# Side-chain swaps in a minibinder against a nitroreductase TM1586 domain-containing protein

Target sequence, from Lachnospiraceae: MVFSKKIYLSPDIKKDYRKYMRSLKMNKSGFLLYLVVFLEGENSLSLVHNSIFLNNYRKSDALIVGLALGKKAGINLIGNIVEDTYKKRNDFEYYSFFKSEEA

Starting binder, 74 residues: GEAERRRVFRILREALRRAEEAWNEQDRARAGLSVEERRRRPPPQLRIEQRPGEKDVVFIFSTAEGELALRYRV

Predicted structure:
């Protein structure tokens, strides 16, 4: 699994980031952990529960761009990502937002 | 400019509010289900798409009952 250097984190995740990263790396489903996943081929952002991610996206070229506790926090992260992309670029080209901003 | 950005963000926030409302409704419907019933009923997913070069943004909310697609011209 690949994590963005510009990953968005809800406040509760920031407090215990290592715990949640360890849980994901150990393939443990649980918590109210949601991921925001970017799929380049579709230019899409998806909010998915970690159990869906472990079953459907783990072996794909998905980029993890957000972690949130709970669906409401996850929806807020998606909103923040879309707004930040638009503010910076005047478009919704998420690939360029996450990849070009690494320099 | 600035007026266009405010319009786009208003549209985005409204779409997200509607998606959250739909998600909350699904959660209420699932709250009375047994563990086995929940296993057969995949949880909701939210996806946001925009084709390159297009102005429309599409919000797709997927549940066990189907998909709701909301298209917004931004």
């Amino acid at each position: 699994m690949v994590f963005s250097k510009k990953i968005y984190l809800s406040p509760d995740i920031k407090k215990d980031y290592r715990k949640y990263m360890r849980s994901l790396k150990m393939n443990k489903s649980g918590f109210l952990l949601y991921l925001v996943v970017f799929l380049e081929g579709e230019n899409s952002l998806s909010l998915v529960h970690n159990s869906i991610f472990l079953n459907n996206y783990r072996k794909s070229d998905a980029l993890i761009v957000g972690l949130a506790l709970g669906k409401k926090a996850g929806i807020n992260l998606i909103g923040n990502i879309v707004e930040d992309t638009y503010k910076k670029r005047n478009d919704f080209e998420y690939y360029s937002f996450f990849k070009s901003e690494e320099a | 400019g600035e007026a266009e950005r405010r319009r786009v963000f208003r549209i985005l926030r409204e779409a997200l509010r509607r998606a959250e409302e739909a998600w909350n409704e699904q959660d209420r419907a699932r709250a009375g289900l047994s563990v086995e019933e929940r296993r057969r009923r995949p949880p909701p997913q939210l996806r946001i798409e925009q084709r390159p070069g297009e102005k429309d943004v599409v919000f797709i909310f997927s549940t066990a009952e189907g998909e709701l697609a909301l298209r917004y011209r931004v």

The site had a helical part and a strand part. The binder's first helix ran along the target helix bearing Lys71, Ile75, Glu83 and Tyr86, while its first strand paired with the target backbone at Leu45 and Leu47. Target Phe92 lay in a nearby loop. All structures and outcomes here are computational predictions, not experimental measurements.

Each candidate was made from, and compared with, the best design so far, called the baseline.

## Leu16Met

Binder Leu16, in the first helix, rested on target Ile75. Replacing it with methionine was disfavored by the calculation. Met16 also reached target Ile78 and Gly79, but binder Leu12 lost contact with target Glu83. The longer, more flexible chain may have disturbed the neighboring packing.

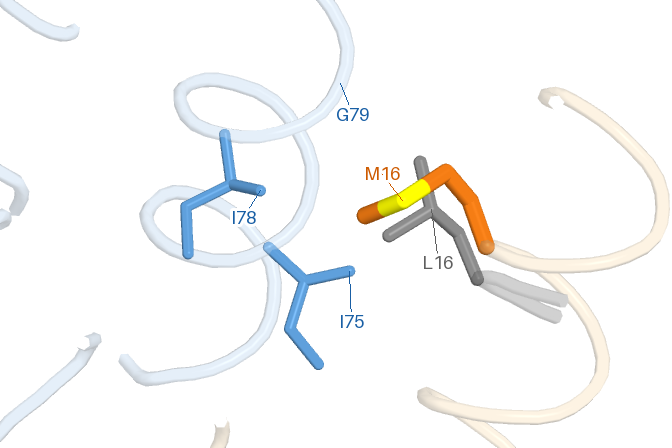
Leu16Met beside target Ile75, Ile78 and Gly79, with the old side chain gray, the new one orange and target residues blue. Dashes in these pictures mark polar contacts in a single prediction; the description keeps to bonds found in a majority of the models.

## Glu20Ala + Asp27Gly + Leu46Ala

In the binder helix, Glu20 lay against target Lys72 and Ile75, and Asp27 formed a salt bridge with target Lys71. Strand residue Leu46 shared a backbone hydrogen bond with target Leu47. The candidate was predicted to bind far more weakly, and its position on the target could not be modelled reliably. Lost charge, lost bulk or a helix loosened by glycine could each have contributed.

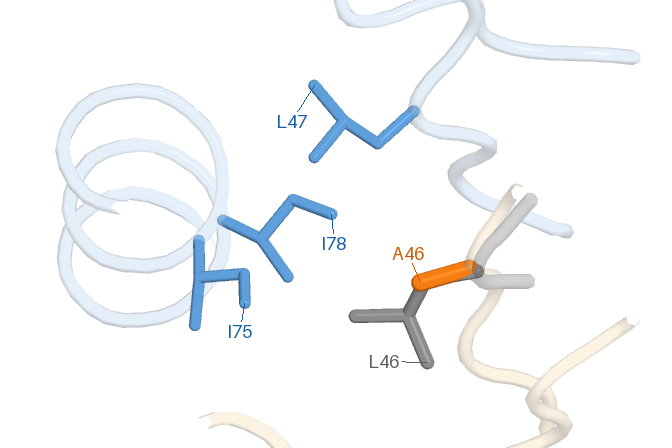
Leu46Ala near target Leu47, Ile75 and Ile78.

## Pro43Leu

Pro43, in the binder loop before the first strand, touched target Ile52. With leucine there, the design was expected to be a stronger binder and became the baseline. Leu43 packed against target His49, and binder Arg47 gained a salt bridge to target Glu42. Removing proline's backbone constraint may have let the loop and strand settle better.

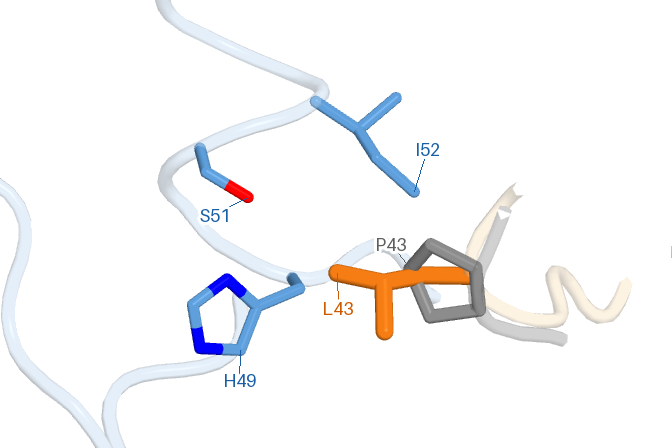
Pro43Leu near target His49, Ser51 and Ile52.

## Trp23Arg + Arg47His + Gln50Glu

Binder helix residue Trp23 contacted target Tyr34, Leu47 and Lys71. On the binder strand, Arg47 paired with target Glu42 and touched Ser44, while Gln50 met target Phe92. The calculation strongly disfavored the combination and gave no dependable binding arrangement. Placing a positive charge on a largely nonpolar patch beside Lys71 was one plausible cause, but the other swaps also altered charge, so none could be singled out.

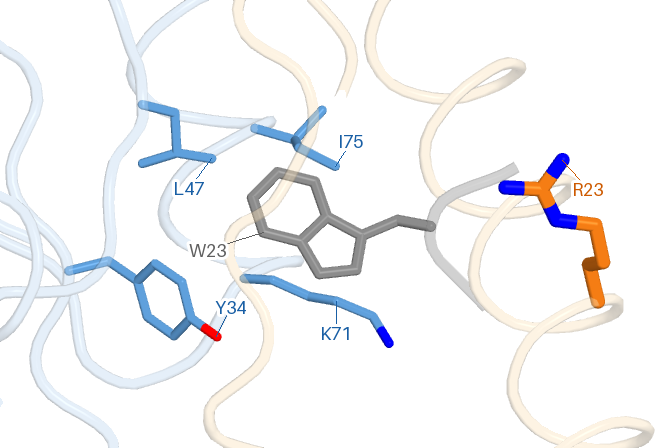
Trp23Arg, with the candidate overlaid on the baseline pose, near target Tyr34, Leu47, Lys71 and Ile75.

## Val8Ile + Asn24Asp + Glu49Gln

In the binder helix, Val8 touched target Tyr86 and Asn24 hydrogen-bonded to target Lys71. Strand residue Glu49 rested on target Ser44. This candidate was predicted to bind more tightly, and all three swaps were carried forward.

Ile8 reached target Phe92 as well as Tyr86, Asp24 made a salt bridge with Lys71, and Gln49 added a hydrogen bond to the backbone of target Glu42. Fuller nonpolar packing and better charge pairing were both plausible, although this comparison could not apportion the gain.

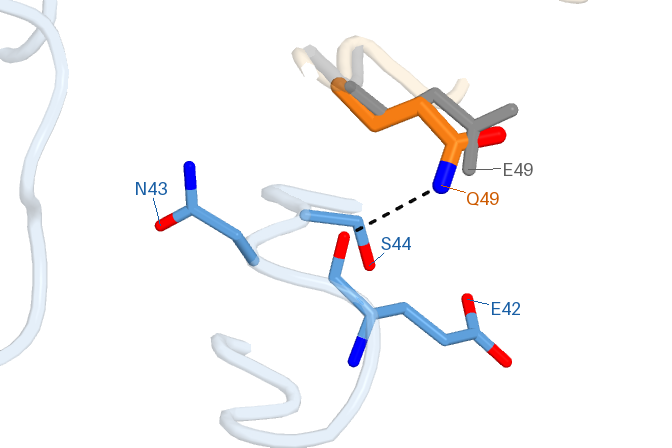
Glu49Gln beside target Glu42, Asn43 and Ser44.

## Val57Ile

Val57, on the binder's second strand, contacted target Phe92. The calculation favored isoleucine, which joined the baseline. Ile57 had the same partner, so its extra carbon probably filled the space against the aromatic ring more fully while retaining a branched shape suited to strands.

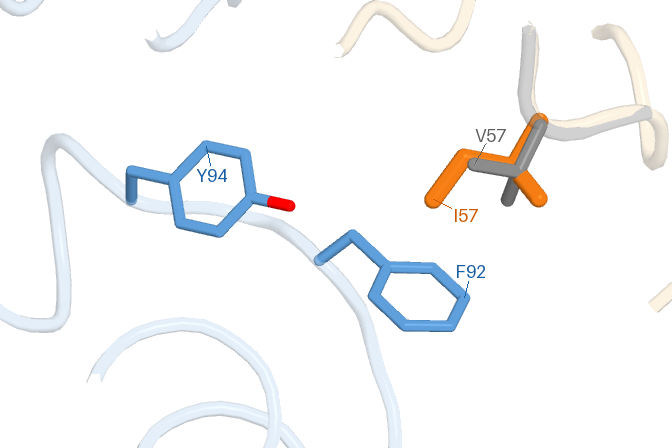
Val57Ile near target Phe92 and Tyr94.

## Leu43His

Binder Leu43 lay against target His49. Histidine left predicted binding about the same, and the baseline stood. His43 touched both His49 and target Ile52, suggesting that this loop position did not need a purely nonpolar side chain.

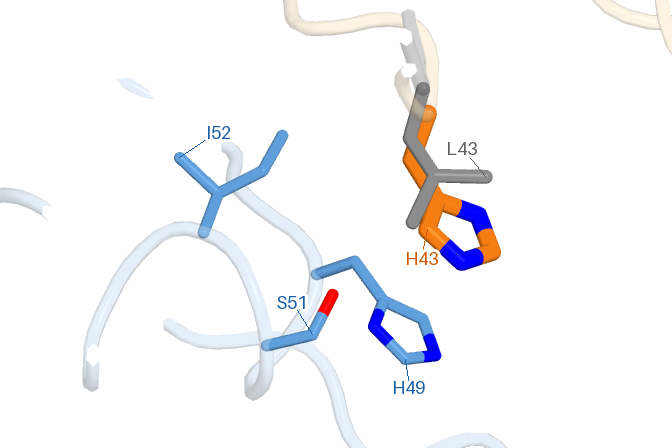
Leu43His near target His49, Ser51 and Ile52.

## Arg5Lys

Near the start of the binder helix, Arg5 leaned on target Tyr86. The lysine candidate was expected to be neither stronger nor weaker, and was not adopted. Lys5 kept the contact, presumably because both residues can lay a hydrocarbon stem against a ring.

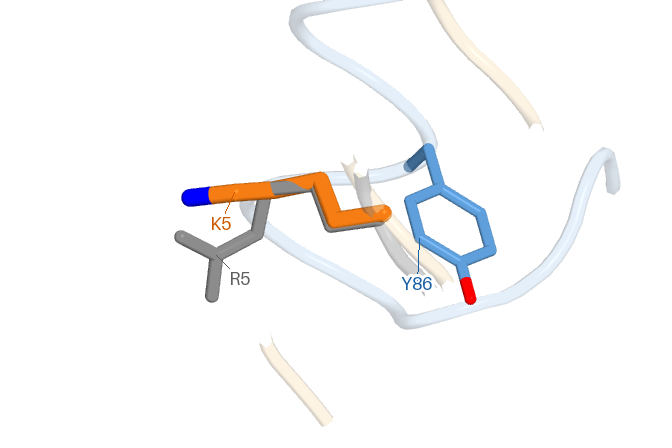
Arg5Lys beside target Tyr86.

## Ile8Glu + Pro44Tyr + Val74Met

Binder Ile8 contacted target Tyr86 and Phe92, loop residue Pro44 grazed target Ile52, and the terminal Val74 touched Phe92. A much weaker binder was expected from these swaps together.

Glu8 only brushed Tyr86, Tyr44 remained marginal to Ile52, and Met74 found no consistent partner. Binder Leu12 lost target Gly79 and Glu83, and Leu43 lost target His49, although Arg13 gained a hydrogen bond to target Asn76. A charge between the aromatic rings may have displaced the helix, but the loop swap could also have contributed.

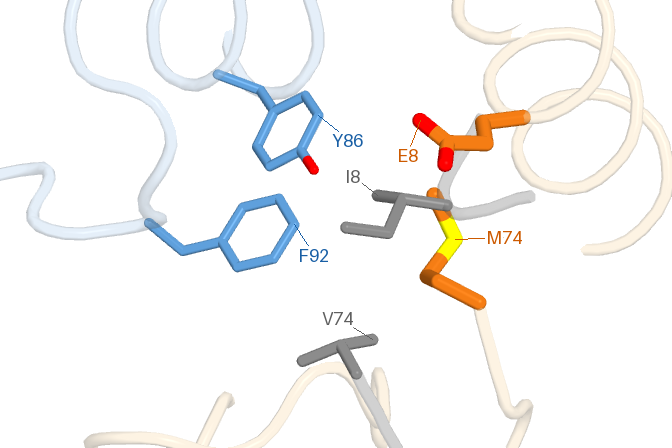
Ile8Glu and Val74Met near target Tyr86 and Phe92.

## Arg13Lys

Binder helix residue Arg13 formed a salt bridge with target Glu83. Lysine made little difference to predicted binding, so arginine stayed. Lys13 held no persistent contact with the target, which suggested that this particular salt bridge contributed little.

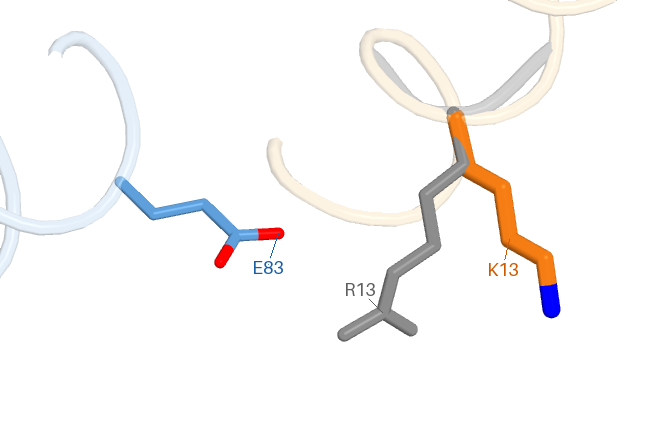
Arg13Lys near target Glu83.

## Val74Met

The binder's last residue, Val74, rested on target Phe92. The calculation had no clear preference between valine and methionine, and the baseline was kept. Met74 still contacted Phe92. Its tolerance here pointed to Ile8Glu, Pro44Tyr or their combination as the likelier source of the preceding triple swap's predicted loss.

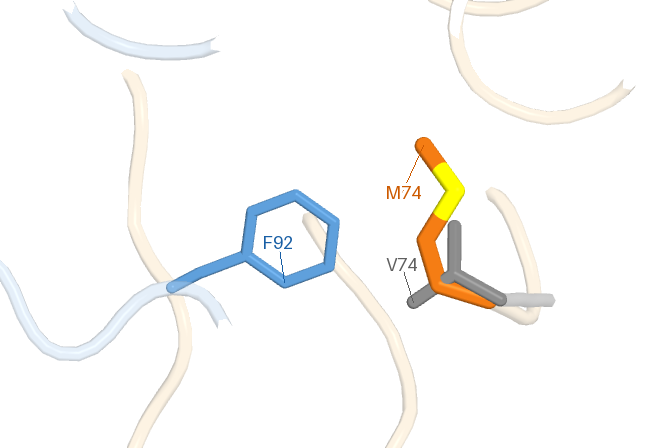
Val74Met beside target Phe92.

## Ile57Leu

Binder Ile57 sat against target Phe92. Leucine was predicted to bind about as tightly and was not carried forward. It preserved the contact, so nonpolar volume appeared to matter more at this position than where the side chain branched.

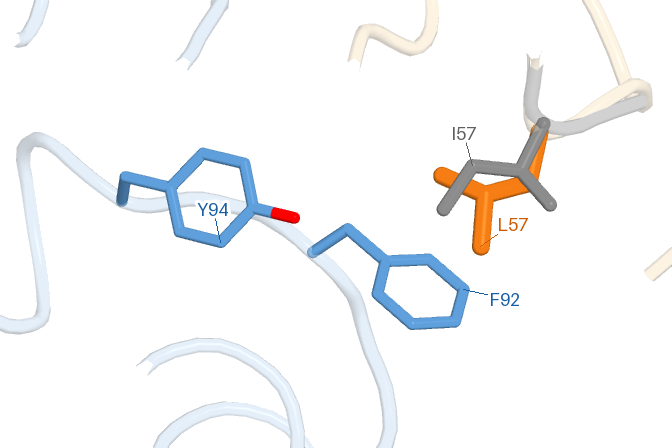
Ile57Leu near target Phe92 and Tyr94.

## Gln50Phe

On the binder's first strand, Gln50 made a hydrogen bond involving backbone with target Asn43. Phenylalanine was heavily disfavored by the calculation. Phe50 packed against target Val82, Phe92 and Tyr94, and binder Arg13 gained a hydrogen bond to target Asn76. However, the Asn43 bond disappeared, as did binder Gln49's bond to target Glu42 and Val74's contact with Phe92. The bulky ring may have fitted only by shifting the binder.

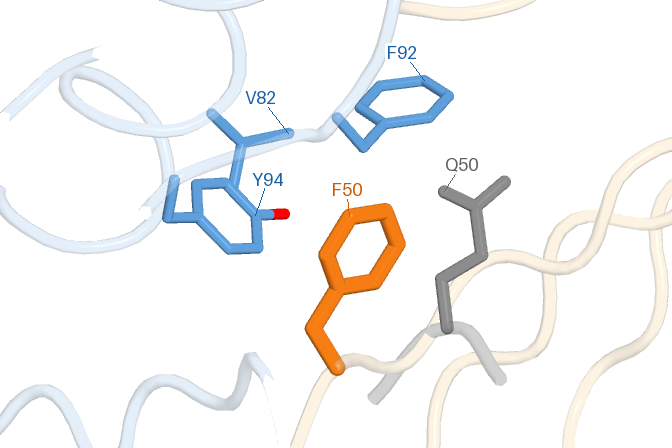
Gln50Phe near target Val82, Phe92 and Tyr94, with the baseline binder overlaid on the new pose.

## Gln49Glu

Binder Gln49 hydrogen-bonded to the backbone of target Glu42 and touched Ser44. Restoring the original glutamate left predicted binding essentially unchanged, and glutamine was retained. Glu49 still touched Ser44 but sat near the like charge of Glu42, and binder Gln50 lost its bond to target Asn43. These polar contacts therefore seemed dispensable, and the earlier three-swap gain more probably came from Ile8, Asp24 or both.

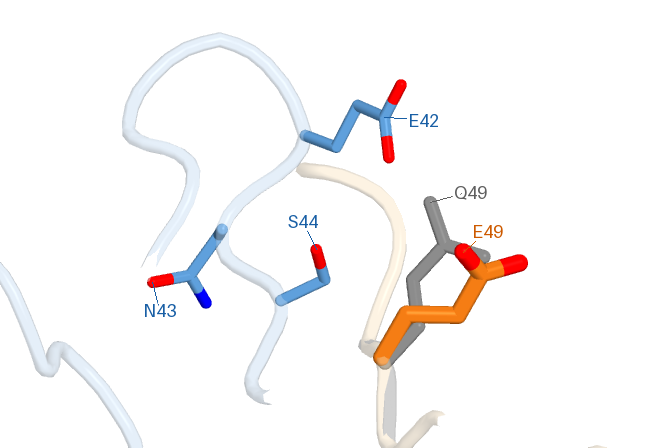
Gln49Glu beside target Glu42, Asn43 and Ser44.

## Arg5Ile + Gln49Arg + Ile57Leu

Binder Arg5 touched target Tyr86, Gln49 engaged target Glu42 and Ser44, and Ile57 met target Phe92. The candidate was expected to be a comparable binder, leaving the baseline in place. Ile5 and Leu57 kept their aromatic partners. Arg49 touched Ser44 without pairing with Glu42, while binder Gln50 made a backbone-to-backbone hydrogen bond with target Asn43. The swapped positions appeared tolerant, although opposing effects could have cancelled.

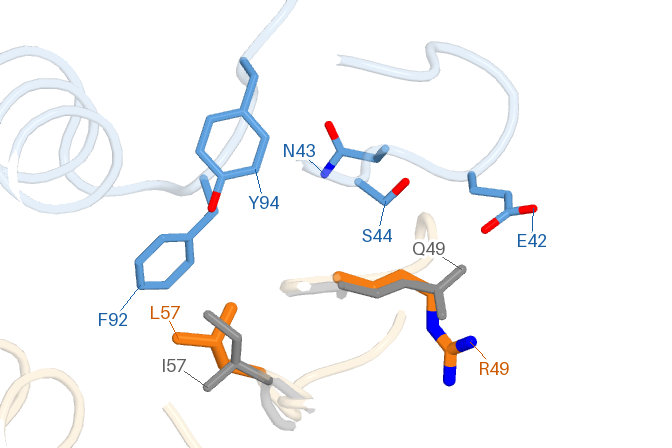
Gln49Arg and Ile57Leu near target Glu42, Asn43, Ser44, Phe92 and Tyr94.

## Leu43Arg

Binder loop residue Leu43 contacted target His49. Arginine was neither favored nor disfavored by the calculation, so leucine remained. Arg43 hydrogen-bonded to His49 and packed against both it and target Ile52. With three dissimilar residues faring alike, the original gain at this position probably reflected the removal of proline.

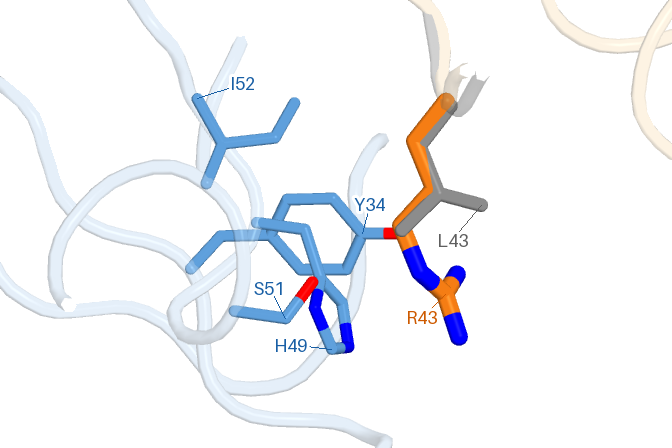
Leu43Arg near target Tyr34, His49, Ser51 and Ile52.

## Glu4Lys

Glu4, early in the binder helix, only skimmed target Tyr86. Predicted binding hardly moved when its charge was reversed, and the swap was not kept. Lys4 was equally peripheral, consistent with a side chain facing mostly solvent.

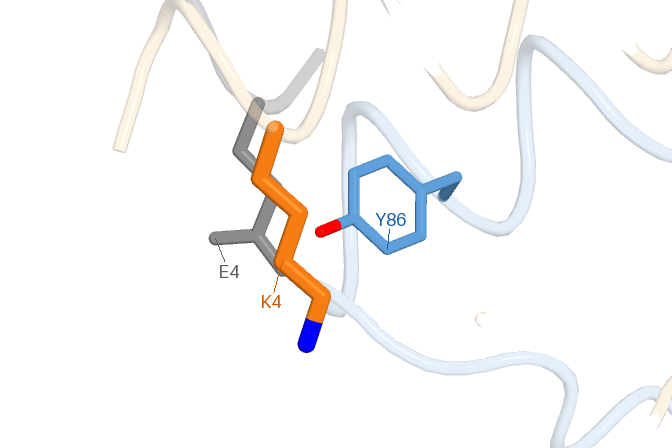
Glu4Lys near target Tyr86.

## Glu20Gln

Binder Glu20 lay against target Lys72 and Ile75. The glutamine candidate was predicted to bind similarly and did not replace the baseline. Gln20 kept Ile75 but lost Lys72, suggesting that neither the negative charge nor the lysine contact was essential.

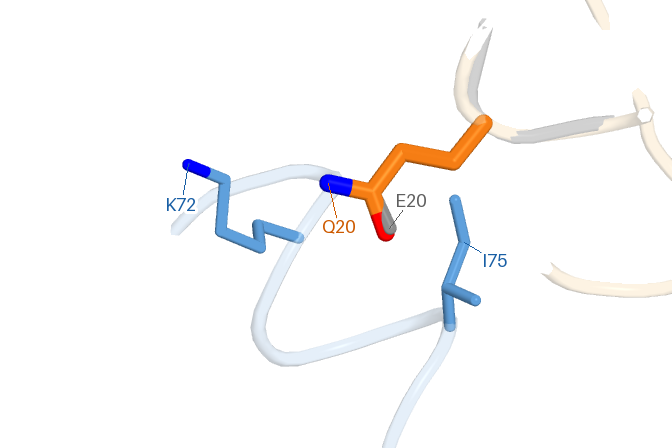
Glu20Gln near target Lys72 and Ile75.

## Trp23Gln

Binder Trp23 spanned target Tyr34, Leu47 and Lys71. With glutamine in its place, the design was predicted to bind much more weakly. Gln23 touched only Lys71, and binder Asp24 lost its salt bridge to that lysine, although Gln50 gained contact with target Phe92. The broad indole ring probably both covered the nonpolar patch and helped position Lys71, which would also fit the poor result of the candidate containing Trp23Arg.

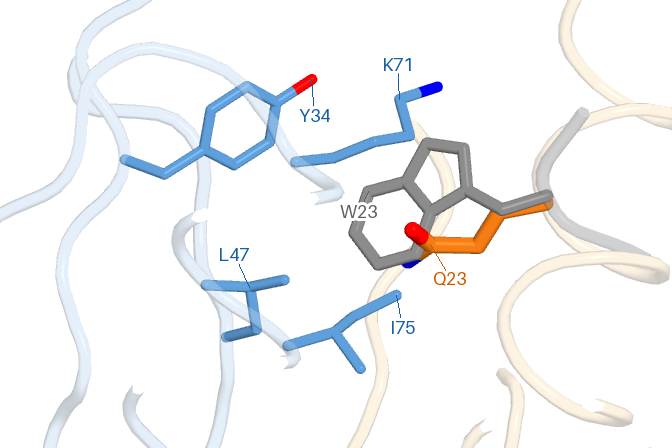
Trp23Gln near target Tyr34, Leu47, Lys71 and Ile75.

## Final design

The best design was the baseline reached with Val57Ile. It carried Val8Ile + Asn24Asp + Pro43Leu + Glu49Gln + Val57Ile, had a confidently modelled interface, and was predicted to bind far more tightly than the starting binder.

Final sequence: GEAERRRIFRILREALRRAEEAWDEQDRARAGLSVEERRRRPLPQLRIQQRPGEKDIVFIFSTAEGELALRYRV

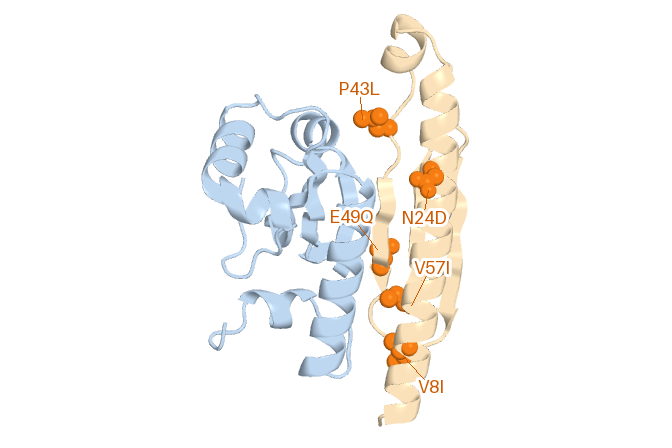
The final complex, with the target pale blue, the binder pale orange and side chains that differ from the start shown as orange spheres.

## What the predictions favored at this site

The predictions favored a large aromatic residue, tryptophan, at binder position 23 against target Tyr34, Leu47 and Lys71. Acidic residues at binder positions 24 and 27 paired with Lys71, though neither was swapped alone. Around target Tyr86 and Phe92, the preferred designs had medium-sized nonpolar side chains: isoleucine at 8, and isoleucine or leucine at 57. Leucine suited position 16, against target Ile75, better than methionine.

The final model also retained backbone pairing of binder Leu46 and Ile48 with target Leu47 and Leu45. Leucine, histidine and arginine served about equally in place of proline at binder position 43, and positions 4, 5, 13, 20, 49 and 74 accepted the single swaps tried there.

The calculation argued against a smaller, polar residue at binder position 23, a bulky ring at 50 and, less certainly, a negative charge at 8. Stripping side chains from 20, 27 and 46 together was also disfavored. Additional contacts were no guarantee of tighter predicted binding, particularly when neighboring packing was lost along the way.